The target was a plasmid stabilization protein from the DPANN group of archaea, with the following sequence: MYEIFLQPPAEHFIKNLIKEKQKKILDKIEELSENPQKGHELLGRLKGLRSLRIDTYRVIYKIKSAKLIVYVLSVGNRGNVYSKNIQNP

The binding site covered a helical surface rich in charged side chains, together with the neighboring strand and the N-terminal tip of the chain. The starting binder was an antibody Fv with these VH and VL sequences: VH: EVQLQQSGAELVKPGASVKLSCTSSGFPHGKYMIQWVKQRPEEGLEWIGRIGPLFKYTKYDPKFQGKATITVDTSSNTAYLQLNSLTSEDTALYYCTRGRFLRAHSFDYWGQGTLVTVSA VL: DIQMTQSPASLSASVGETVTITCRASGNINNRVSWFQQKQGKSPQLLVYSASNLKDGVPSRFSGSGSGTQYSLKINSLQPEDFGTYYCQHISSKRVTFGGGTKLEIK

Computed backbone of the complex, before any changes:
Amino acid sequence: MYEIFLQPPAEHFIKNLIKEKQKKILDKIEELSENPQKGHELLGRLKGLRSLRIDTYRVIYKIKSAKLIVYVLSVGNRGNVYSKNIQNP
Amino acid sequence: EVQLQQSGAELVKPGASVKLSCTSSGFPHGKYMIQWVKQRPEEGLEWIGRIGPLFKYTKYDPKFQGKATITVDTSSNTAYLQLNSLTSEDTALYYCTRGRFLRAHSFDYWGQGTLVTVSA
Amino acid sequence: DIQMTQSPASLSASVGETVTITCRASGNINNRVSWFQQKQGKSPQLLVYSASNLKDGVPSRFSGSGSGTQYSLKINSLQPEDFGTYYCQHISSKRVTFGGGTKLEIK
């Protein structure tokens, strides 16, 4: 089972959502602990990252398989999350 | 030292509500969830649900949806379990235990338990 | 939903014996299994996590093993303090499920 770490950009986005949306997103993020490959692989400048779809939201994350860790790097609306400058740990 | 200190035994009537507390010490507030487990006399263990302190994010076993409400007061490091519409089936020992945030299944430290007795 | 079937429900053994308690899942649970000990009148205590990892401070006579749907807790050379009830536990992102327990009694 993977441990999940929310990076500050993801945490800040989720914090500003209403409680119902926070719960929906966090429930789906937690599923990555069992199945980290659930999101789609990304290409181009985001190669090596994955995107999990949640309604109109997207969760950008990285799998560190050797350490059994998932880093959630960013969360945002699908219309702009891929254009963000995403810091990779 | 990690400690989870639970509130004292409760004697309550059917149909009432009760609110149990679990005060934690000796660990970082933002890295752990508090979880609740029910044990009826001579019965096994049942997971009720959990709460994370960062977003007050809750998750419940479906059997306890609507029965149980888990809350937290981060200023006092205290989690609460409220049980509604009590029946004899709710007579049990209730434990709090800790888990890792978004990896909340470690169950490495437990409170001493709180006995709730539902009696007419 | 994953069901956990723990066996035996009770077990009598003497000090010095080796015992094995088993837990069977209704589907593959990928080593997401923990084992707990509960002595009479005390809270449960974690012994083993992730199927085979011993919690710090737990005596080495305890060991966990298994994969897929079948998991075991082995107690070598039973000591008087080992008698009590043992539970397996499956952990998922949605819920946590305990086995029915195994009462280990002195013979």
């Amino acid at each position: 089972m993977y441990e999940i770490f929310l990076q500050p950009p993801a945490e800040h986005f989720i914090k500003n959502l209403i409680k119902e949306k926070q719960k929906k997103i966090l429930d789906k993020i937690e599923e990555l602990s069992e199945n980290p490959q659930k999101g789609h692989e990304l290409l181009g400048r985001l190669k090596g990252l994955r995107s999990l779809r949640i309604d109109t939201y997207r969760v950008i994350y990285k799998i560190k398989s050797a350490k059994l860790i998932v880093y959630v790097l960013s969360v945002g609306n699908r219309g702009n999350v891929y254009s963000k400058n995403i810091q990779n740990p | 030292e990690v400690q989870l200190q639970q509130s004292g035994a409760e004697l309550v009537k059917p149909g009432a509500s009760v609110k149990l507390s679990c005060t934690s010490s000796g660990f970082p507030h933002g890295k752990y969830m508090i979880q609740w487990v029910k044990q009826r006399p001579e019965e096994g263990l049942e997971w009720i649900g959990r709460i994370g302190p960062l977003f007050k994010y809750t998750k419940y076993d479906p059997k306890f949806q609507g029965k149980a409400t888990i809350t937290v007061d981060t200023s006092s490091n205290t989690a609460y379990l409220q049980l509604n519409s009590l029946t004899s089936e709710d007579t049990a020992l209730y434990y709090c235990t800790r888990g890792r945030f978004l990896r909340a299944h470690s169950f490495d430290y437990w409170g001493q338990g709180t006995l709730v007795t539902v009696s007419a | 939903d994953i069901q956990m079937t723990q066996s035996p429900a009770s077990l009598s053994a003497s000090v010095g014996e080796t015992v094995t308690i088993t837990c069977r899942a209704s589907g593959n649970i990928n080593n997401r299994v923990s084992w707990f000990q509960q002595k009479q009148g005390k809270s449960p205590q974690l012994l083993v996590y992730s199927a085979s990892n011993l919690k710090d401070g737990v005596p080495s006579r305890f060991s966990g093993s298994g994969s897929g749907t079948q998991y075991s807790l082995k107690i070598n050379s039973l000591q008087p303090e080992d008698f009590g009830t043992y539970y397996c536990q499956h952990i998922s992102s949605k819920r946590v499920t305990f086995g029915g327990g195994t009462k280990l009694e002195i013979k």

All structures and effects here were computed rather than measured, by comparing the predicted interfaces of different designs. Numbering runs sequentially along each chain and follows no antibody scheme. Binder residues are marked VH or VL, and unmarked residues belong to the target.

In the starting model, CDR-H2 lay along the helical surface. VH L54 touched E11, and VH F55 rested against E11, I14, K15 and L26. VH R50, VH Y57 and VH K59 made polar contacts with the acidic patch of D27 and E30, while the backbone of VH T58 hydrogen-bonded to K23. CDR-H3 met the strand, with VH R100 and VH R103 paired to E3 and VH L102 against I4. VL R32 touched M1 and E34, and VL S93 hydrogen-bonded to E34. This design was the current lead at the outset, and each variant was built on, and compared with, the lead of the time.

The call for VH K59Y was that predicted binding went sharply down. This CDR-H2 lysine had formed salt bridges with D27 and E30, whereas the tyrosine offered only a hydrogen bond to D27. Nearby, VH Y57 lost its hydrogen bond to E30 and VH T58 lost its bond to K23. New contacts from VH F55 to Q22 and from VH F101 to L6 did not make up the difference. A positive charge between neighboring carboxylates probably anchored the loop in a way that a neutral hydroxyl could not. The mutation was dropped.

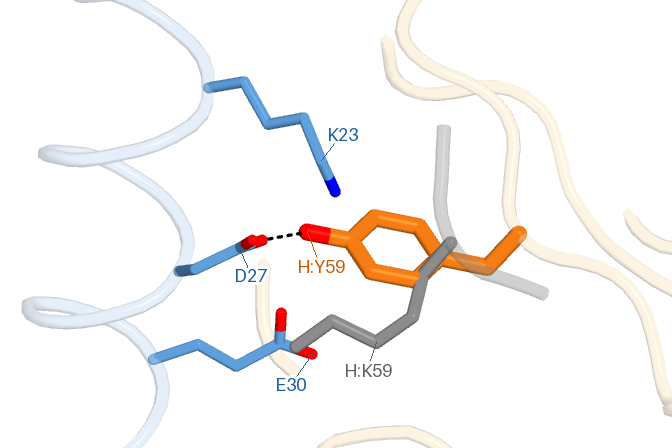
VH K59Y near K23, D27 and E30, with the old side chain in gray, the new one in orange and the target's residues in blue. These views use one predicted model apiece and draw its polar contacts as dashes; the discussion ignores those that don't recur across predictions.

The variant VH L54T, also in CDR-H2, was predicted to be neutral for binding. Threonine lay against E11 just as leucine had. A smaller, more polar side chain could evidently supply the same contact, which suggested that the hydrophobic bulk of leucine contributed little here. The current lead was unchanged.

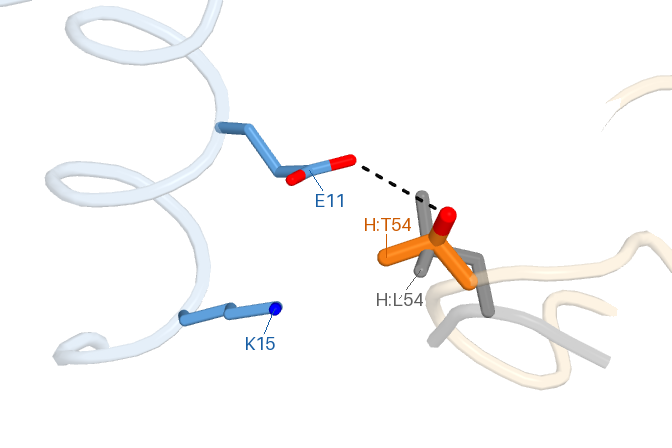
VH L54T beside E11 and K15.

Engineered into the current lead, the VL S93R mutation loosened modelled binding. The serine, in CDR-L3, had touched E30 and hydrogen-bonded to E34 through both its backbone and its side chain. Arginine kept the backbone bond and stretched across E30, E31 and E34, but it lost the side-chain bond and formed no salt bridge. The bonds from VH Y57 to E30 and from VH T58 to K23 also disappeared. Acidic surroundings were thus no guarantee that a basic residue would help, perhaps because this one was too long to point its charge at a partner. Serine was retained.

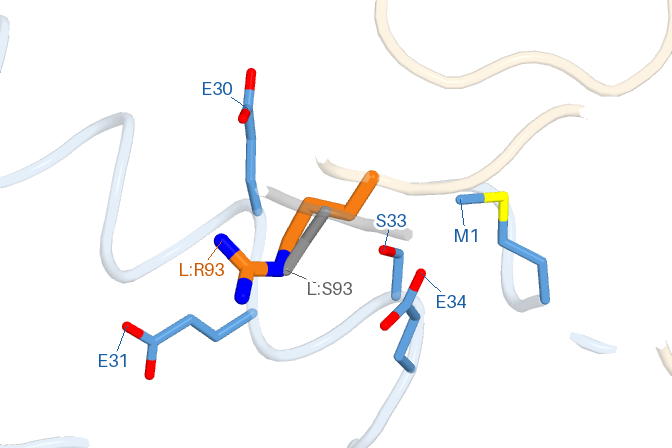
VL S93R among M1, E30, E31, S33 and E34.

For VH R103K combined with VL R32Y, predicted binding was flat. In CDR-H3, lysine reproduced the arginine's salt bridge with E3, so either cation seemed able to serve. In CDR-L1, tyrosine kept the contacts with M1 and E34 and added a hydrogen bond to the M1 backbone. The extra bond came with no clear overall gain, and neither mutation was carried forward.

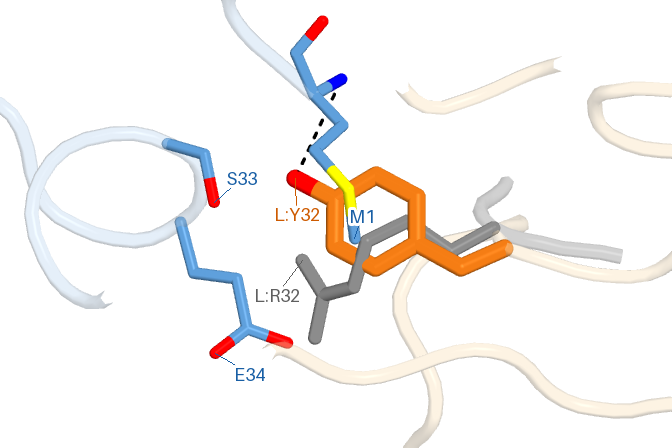
VL R32Y beside M1, S33 and E34.

The variant pairing VH F55S with VH L102G was predicted to be strongly destabilizing for binding. The phenylalanine ring had covered I14, L26 and parts of E11 and K15. Serine gave up that coverage for a hydrogen bond to Q22 and a backbone bond to K19. Glycine lost the leucine's contact with I4 and only grazed M1, Y2, E3 and S33. VH F101 reached L6 and L26, while the bonds from VH Y57 to E30 and from VH T58 to K23 were lost. With two large hydrophobic side chains removed at once, this variant could not show how much either mattered. It was set aside.

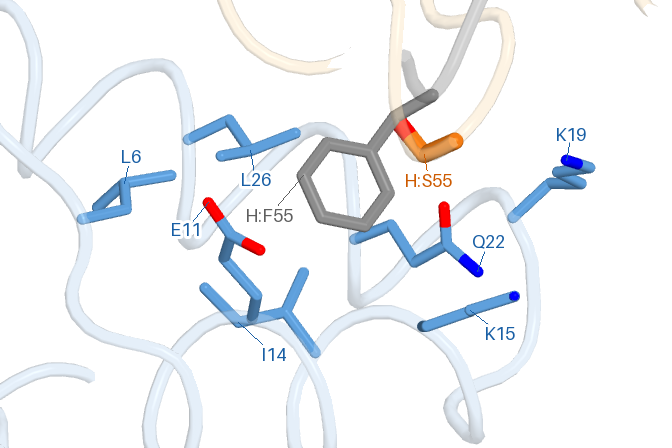
VH F55S with E11, I14, K15, K19, Q22 and L26 around it.

Introduced together, VH F55Y and VH Y57F weakened computed binding. In effect, a hydroxyl moved from one CDR-H2 ring to another. VH Y55 stayed against I14, K15 and L26, reached Q22 and hydrogen-bonded to the E11 backbone. VH F57, however, could not make the tyrosine's hydrogen bonds to D27 and E30, and it lay instead along K19, Q22, K23 and L26. Losing those bonds to the acidic patch was a plausible cause, although the two mutations were not separated. The current lead kept its original rings.

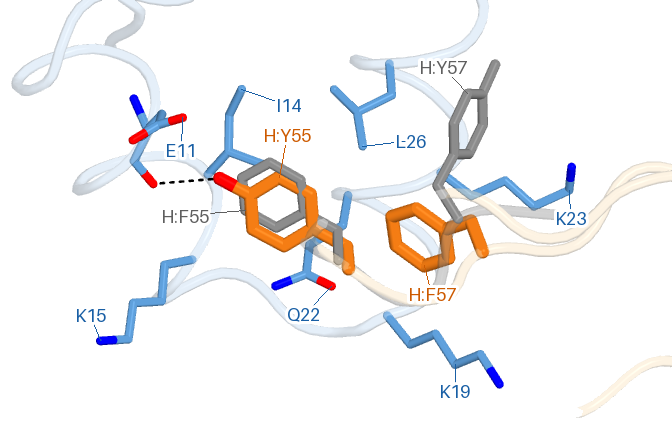
VH F55Y and VH Y57F against E11, I14, K15, K19, Q22, K23 and L26.

With VL S93G, predicted binding went down. Glycine preserved the backbone hydrogen bond to E34 but had no side chain to bond to that glutamate or to touch E30. The effects reached the other chain, where VH T58 lost K23, VH L102 moved from I4 to S33, and VH F101 took up contact with I4. Taken with the arginine result, this suggested that the position suited a compact side chain better than a long one or none. The mutation was not kept.

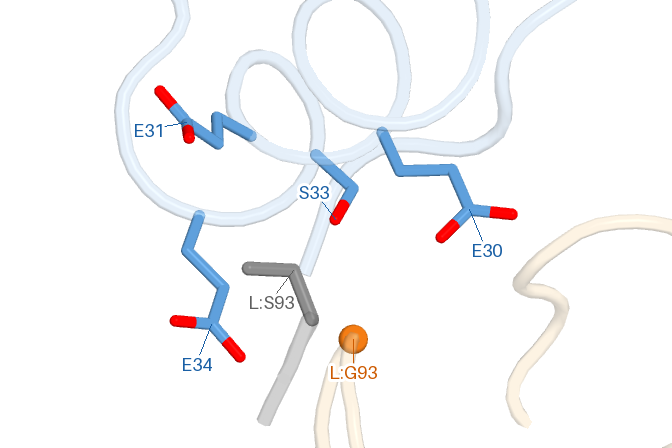
VL S93G near E30, E31, S33 and E34.

The combination of VH Y57F and VL I91E was computed to be destabilizing for binding. VH F57 again lacked the hydrogen bonds to D27 and E30 and settled along K19, Q22, K23 and L26. In CDR-L3, the glutamate only brushed M1 and E34, as the isoleucine had. VH F55 also lost E11, and VH T58 lost K23. Both variants containing VH Y57F had now fallen behind, which pointed to the tyrosine hydroxyl, though an acid placed near E34 could have contributed here. Neither mutation was adopted.

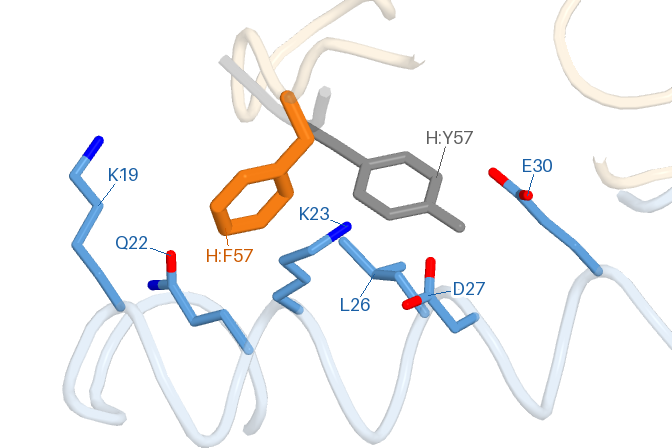
VH Y57F with K19, Q22, K23, L26, D27 and E30.

Placed in the current lead, the VH L102M mutation preserved predicted binding. Leucine had contacted I4 alone. The more flexible methionine touched I4, I29 and E30, and its backbone hydrogen-bonded to the backbone of I4. The contacts looked richer and did not explain the lack of improvement. Leucine stayed in the current lead.

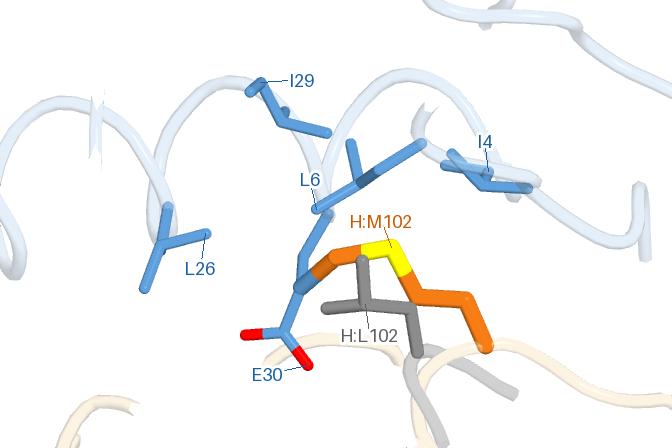
VH L102M beside I4, L6, L26, I29 and E30.

The call for VL R32E was flat predicted binding. Glutamate kept the contact with M1, added a hydrogen bond to its backbone and no longer touched E34. The arginine had not formed a salt bridge with E34, which may be why reversing the charge cost so little. The position appeared tolerant, and the mutation was not taken further.

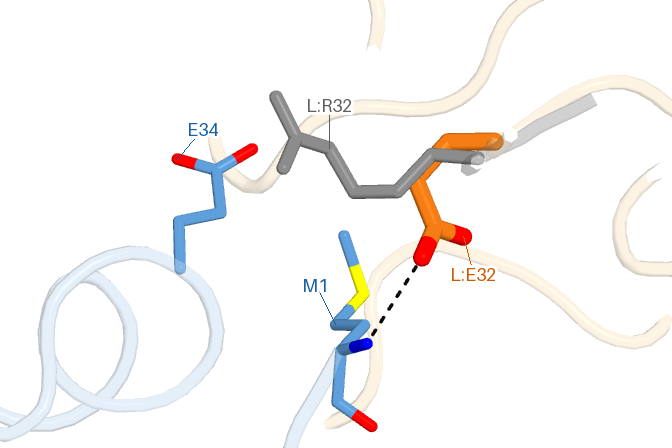
VL R32E near M1 and E34.

On its own, VH L102G was predicted to be stabilizing for binding. The leucine's contact with I4 disappeared, and glycine made only glancing contact with M1, Y2, E3 and S33. The gains came from other residues. VH F101 settled against I4 and formed a backbone-to-backbone hydrogen bond with it, while VH L54 reached L6. Glycine can adopt backbone angles that other residues disfavor, and it probably let CDR-H3 fit against the strand with its phenylalanine in the contact position. The result also implicated VH F55S in the earlier decline of the pair, at least in that combination. VH L102G became part of the current lead.

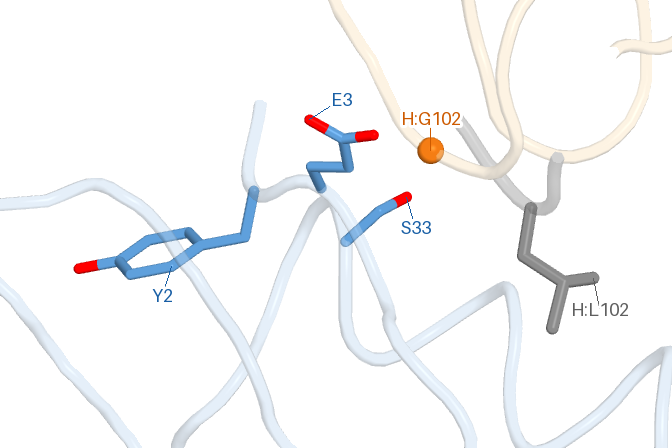
VH L102G near Y2, E3 and S33, with the old binder laid onto the new pose.

Added to this lead, VH F55K and VH R100I together left modelled binding about where it was. VH K55 found no lasting partner, giving up the ring's contacts with E11, I14 and K15, but VH L54 moved from L6 onto those same residues. VH I100 still touched E3, though without a salt bridge, and VL I91 lost contact with M1. The neighboring leucine seemed to stand in for the phenylalanine, so covering this patch may have mattered more than which residue did it. The salt bridge from VH R100 also looked dispensable in this setting, perhaps because VH R103 remained. The current lead stood.

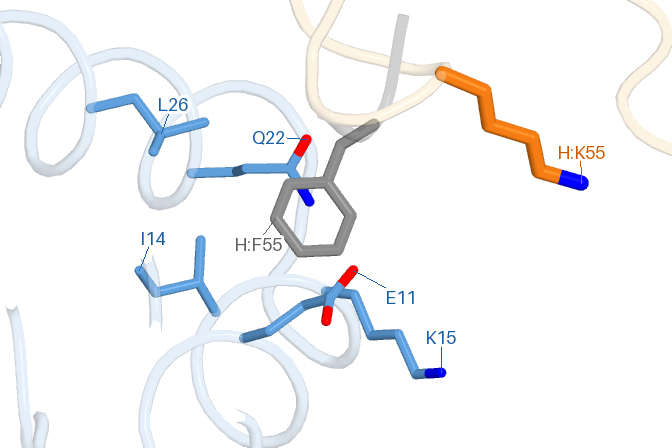
VH F55K with E11, I14, K15, Q22 and L26.

For VH G102T, computed binding went down. Threonine skimmed M1, Y2 and E3, adding nothing substantial over glycine. Meanwhile VH F101 lost its backbone hydrogen bond with I4, and VL I91 lost M1. A side chain that branches next to the backbone restricts its conformation, and this likely disturbed the fit that glycine had allowed. Glycine was retained.

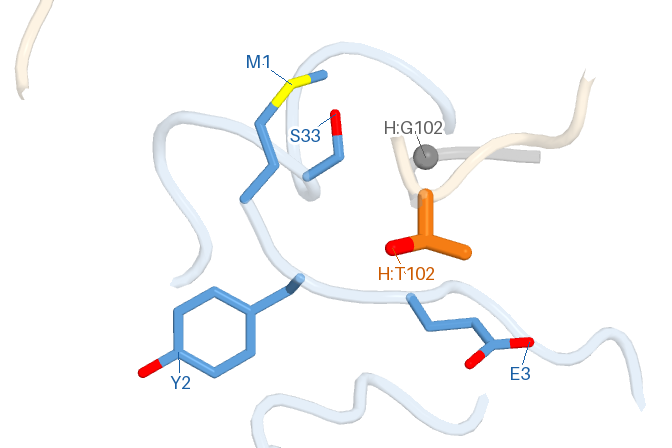
VH G102T near M1, Y2, E3 and S33.

The variant carrying VH L54K and VH K56D was predicted to be stabilizing for binding. VH L54 had been touching L6, and the lysine instead lay along E11 and formed a salt bridge with it. VH K56 had made no persistent contact, whereas the aspartate paired with K19. CDR-H2 now offered a positive charge to an acidic target residue and a negative charge to a basic one. Replacing VH K56 may also have relieved repulsion from the target's lysines. The gain could not be divided between the two mutations, and both entered the current lead.

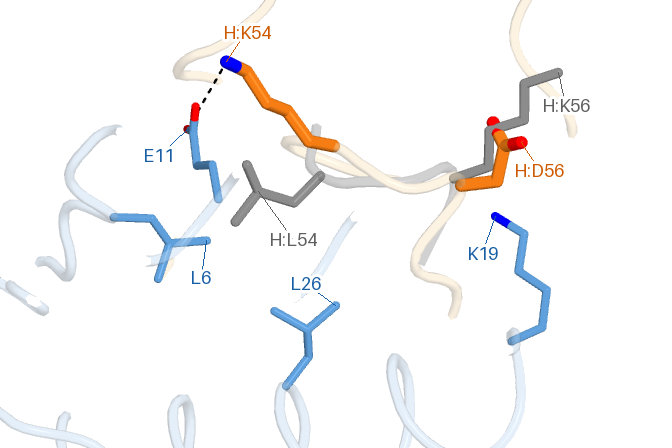
VH L54K and VH K56D with L6, E11, K19 and L26.

Built into the current lead, the VL S93T mutation preserved predicted binding. In this background, serine touched E30 and hydrogen-bonded to E34 through its backbone only. Threonine did the same and also rested against E34. This fitted the idea that a compact side chain suited the position, with room for an extra methyl group but no clear benefit from it. Serine remained.

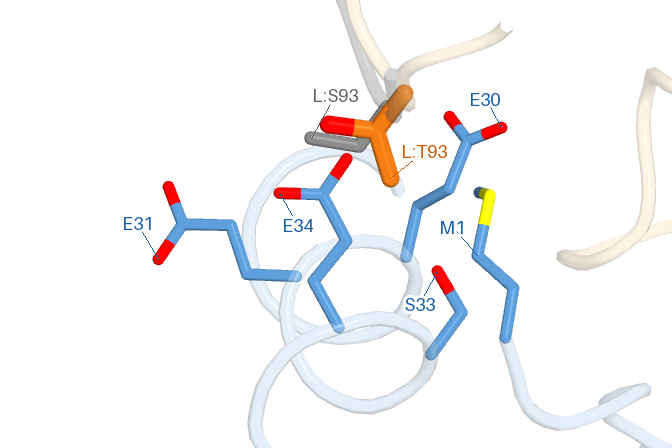
VL S93T among M1, E30, E31, S33 and E34.

The call for VL N30R was no real change in predicted binding. Neither asparagine nor arginine held a contact with the target from this CDR-L1 position. The added charge apparently had no partner within reach, and the mutation was left out.

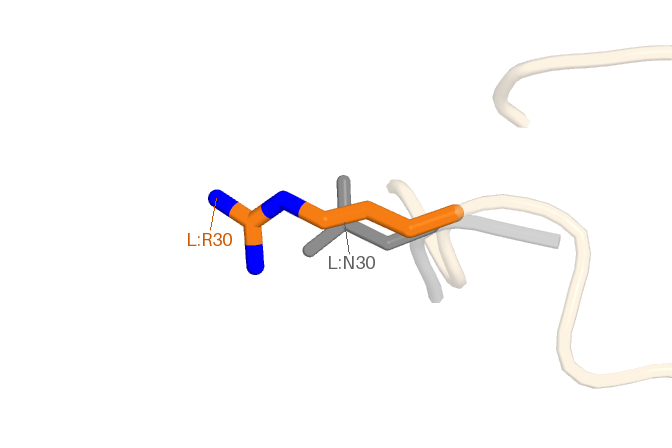
VL N30R, with no target residue near enough to be drawn.

The variant VH G102Y was computed to be destabilizing for binding. Where glycine had hardly met the target, tyrosine lay against M1, I4, E30 and S33 and hydrogen-bonded to E30. However, VH F101 lost its backbone bond with I4 and its contact with I29, and VH F55 lost Q22. As with threonine, replacing glycine disrupted the neighbor's hold on the strand, and the tyrosine's own contacts apparently could not compensate. The current lead kept glycine.

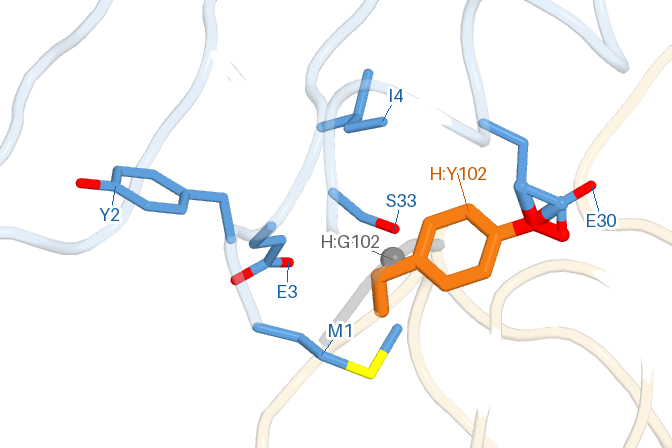
VH G102Y against M1, Y2, E3, I4, E30 and S33.

Introduced together, VH F55E and VL R32Y greatly loosened modelled binding. VH F55 had contacted E11, I14, K15, Q22 and L26, with a backbone hydrogen bond to K19, and glutamate maintained none of this. The salt bridge from VH K54 to E11 and the bond from VH T58 to K23 went too. VL Y32 kept the arginine's contacts with M1 and E34 and had been tolerated in an earlier pair, so VH F55E was the likelier cause. A carboxylate is a poor match for a hydrophobic patch next to E11. In contrast to the VH F55K variant, there was also no leucine at VH position 54 to fill in. Both mutations were dropped.

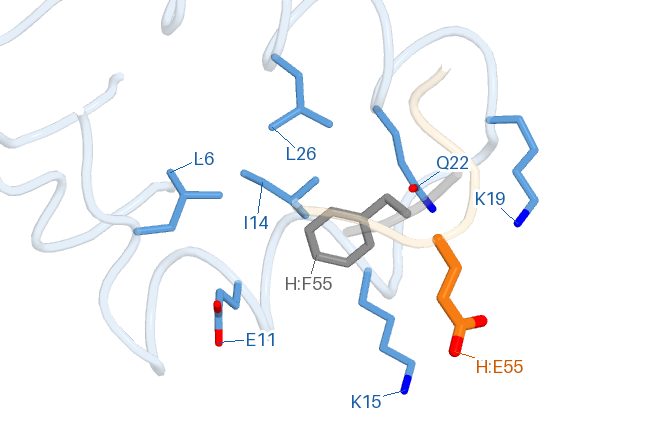
VH F55E with L6, E11, I14, K15, K19, Q22 and L26.

The best design overall carried VH L54K, VH K56D and VH L102G, with VL unchanged. It was predicted to bind far better than the starting Fv, and its interface was modelled with confidence. Its sequences were: VH: EVQLQQSGAELVKPGASVKLSCTSSGFPHGKYMIQWVKQRPEEGLEWIGRIGPKFDYTKYDPKFQGKATITVDTSSNTAYLQLNSLTSEDTALYYCTRGRFGRAHSFDYWGQGTLVTVSA VL: DIQMTQSPASLSASVGETVTITCRASGNINNRVSWFQQKQGKSPQLLVYSASNLKDGVPSRFSGSGSGTQYSLKINSLQPEDFGTYYCQHISSKRVTFGGGTKLEIK

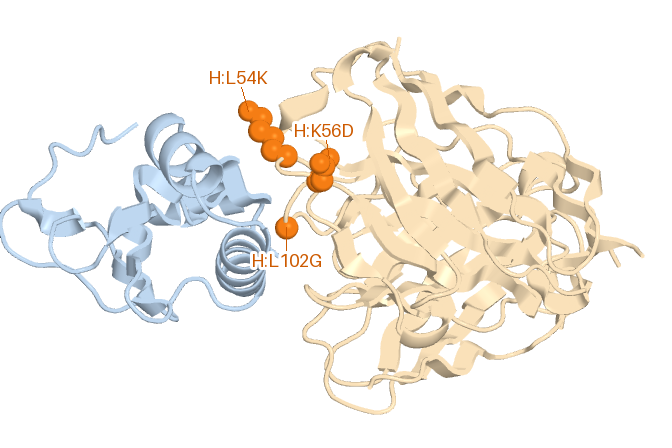
The whole final complex, with the target in pale blue, the binder in pale orange and the side chains that differ from the start as orange spheres.

On the helical surface, the predictions favored matched charges around a covered hydrophobic patch. The acidic D27 and E30 were served by the positive side chains of VH K59 and VH R50 and by the hydroxyl of VH Y57. The patch around I14 and L26 suited a large hydrophobic residue, best supplied by VH F55, and the flanking E11 and K19 were matched by the combination of VH K54 and VH D56. At the strand, the predictions favored glycine at VH position 102, which appeared to free VH F101 to bond with the I4 backbone and lie against I4 and I29. E3 was paired with VH R100 and VH R103, though these tolerated some change. Near E30 and E34, VL position 93 suited serine or threonine, while VL positions 30 and 32 offered little leverage.

The predictions argued against trading the charge of VH K59 for tyrosine, and against arginine or glycine at VL position 93. Less directly, since the evidence came from paired mutations, they disfavored removing the hydroxyl of VH Y57 or placing a small polar or acidic residue at VH position 55. They also disfavored filling VH position 102, where a side chain could gain contacts of its own while costing its neighbor a better fit.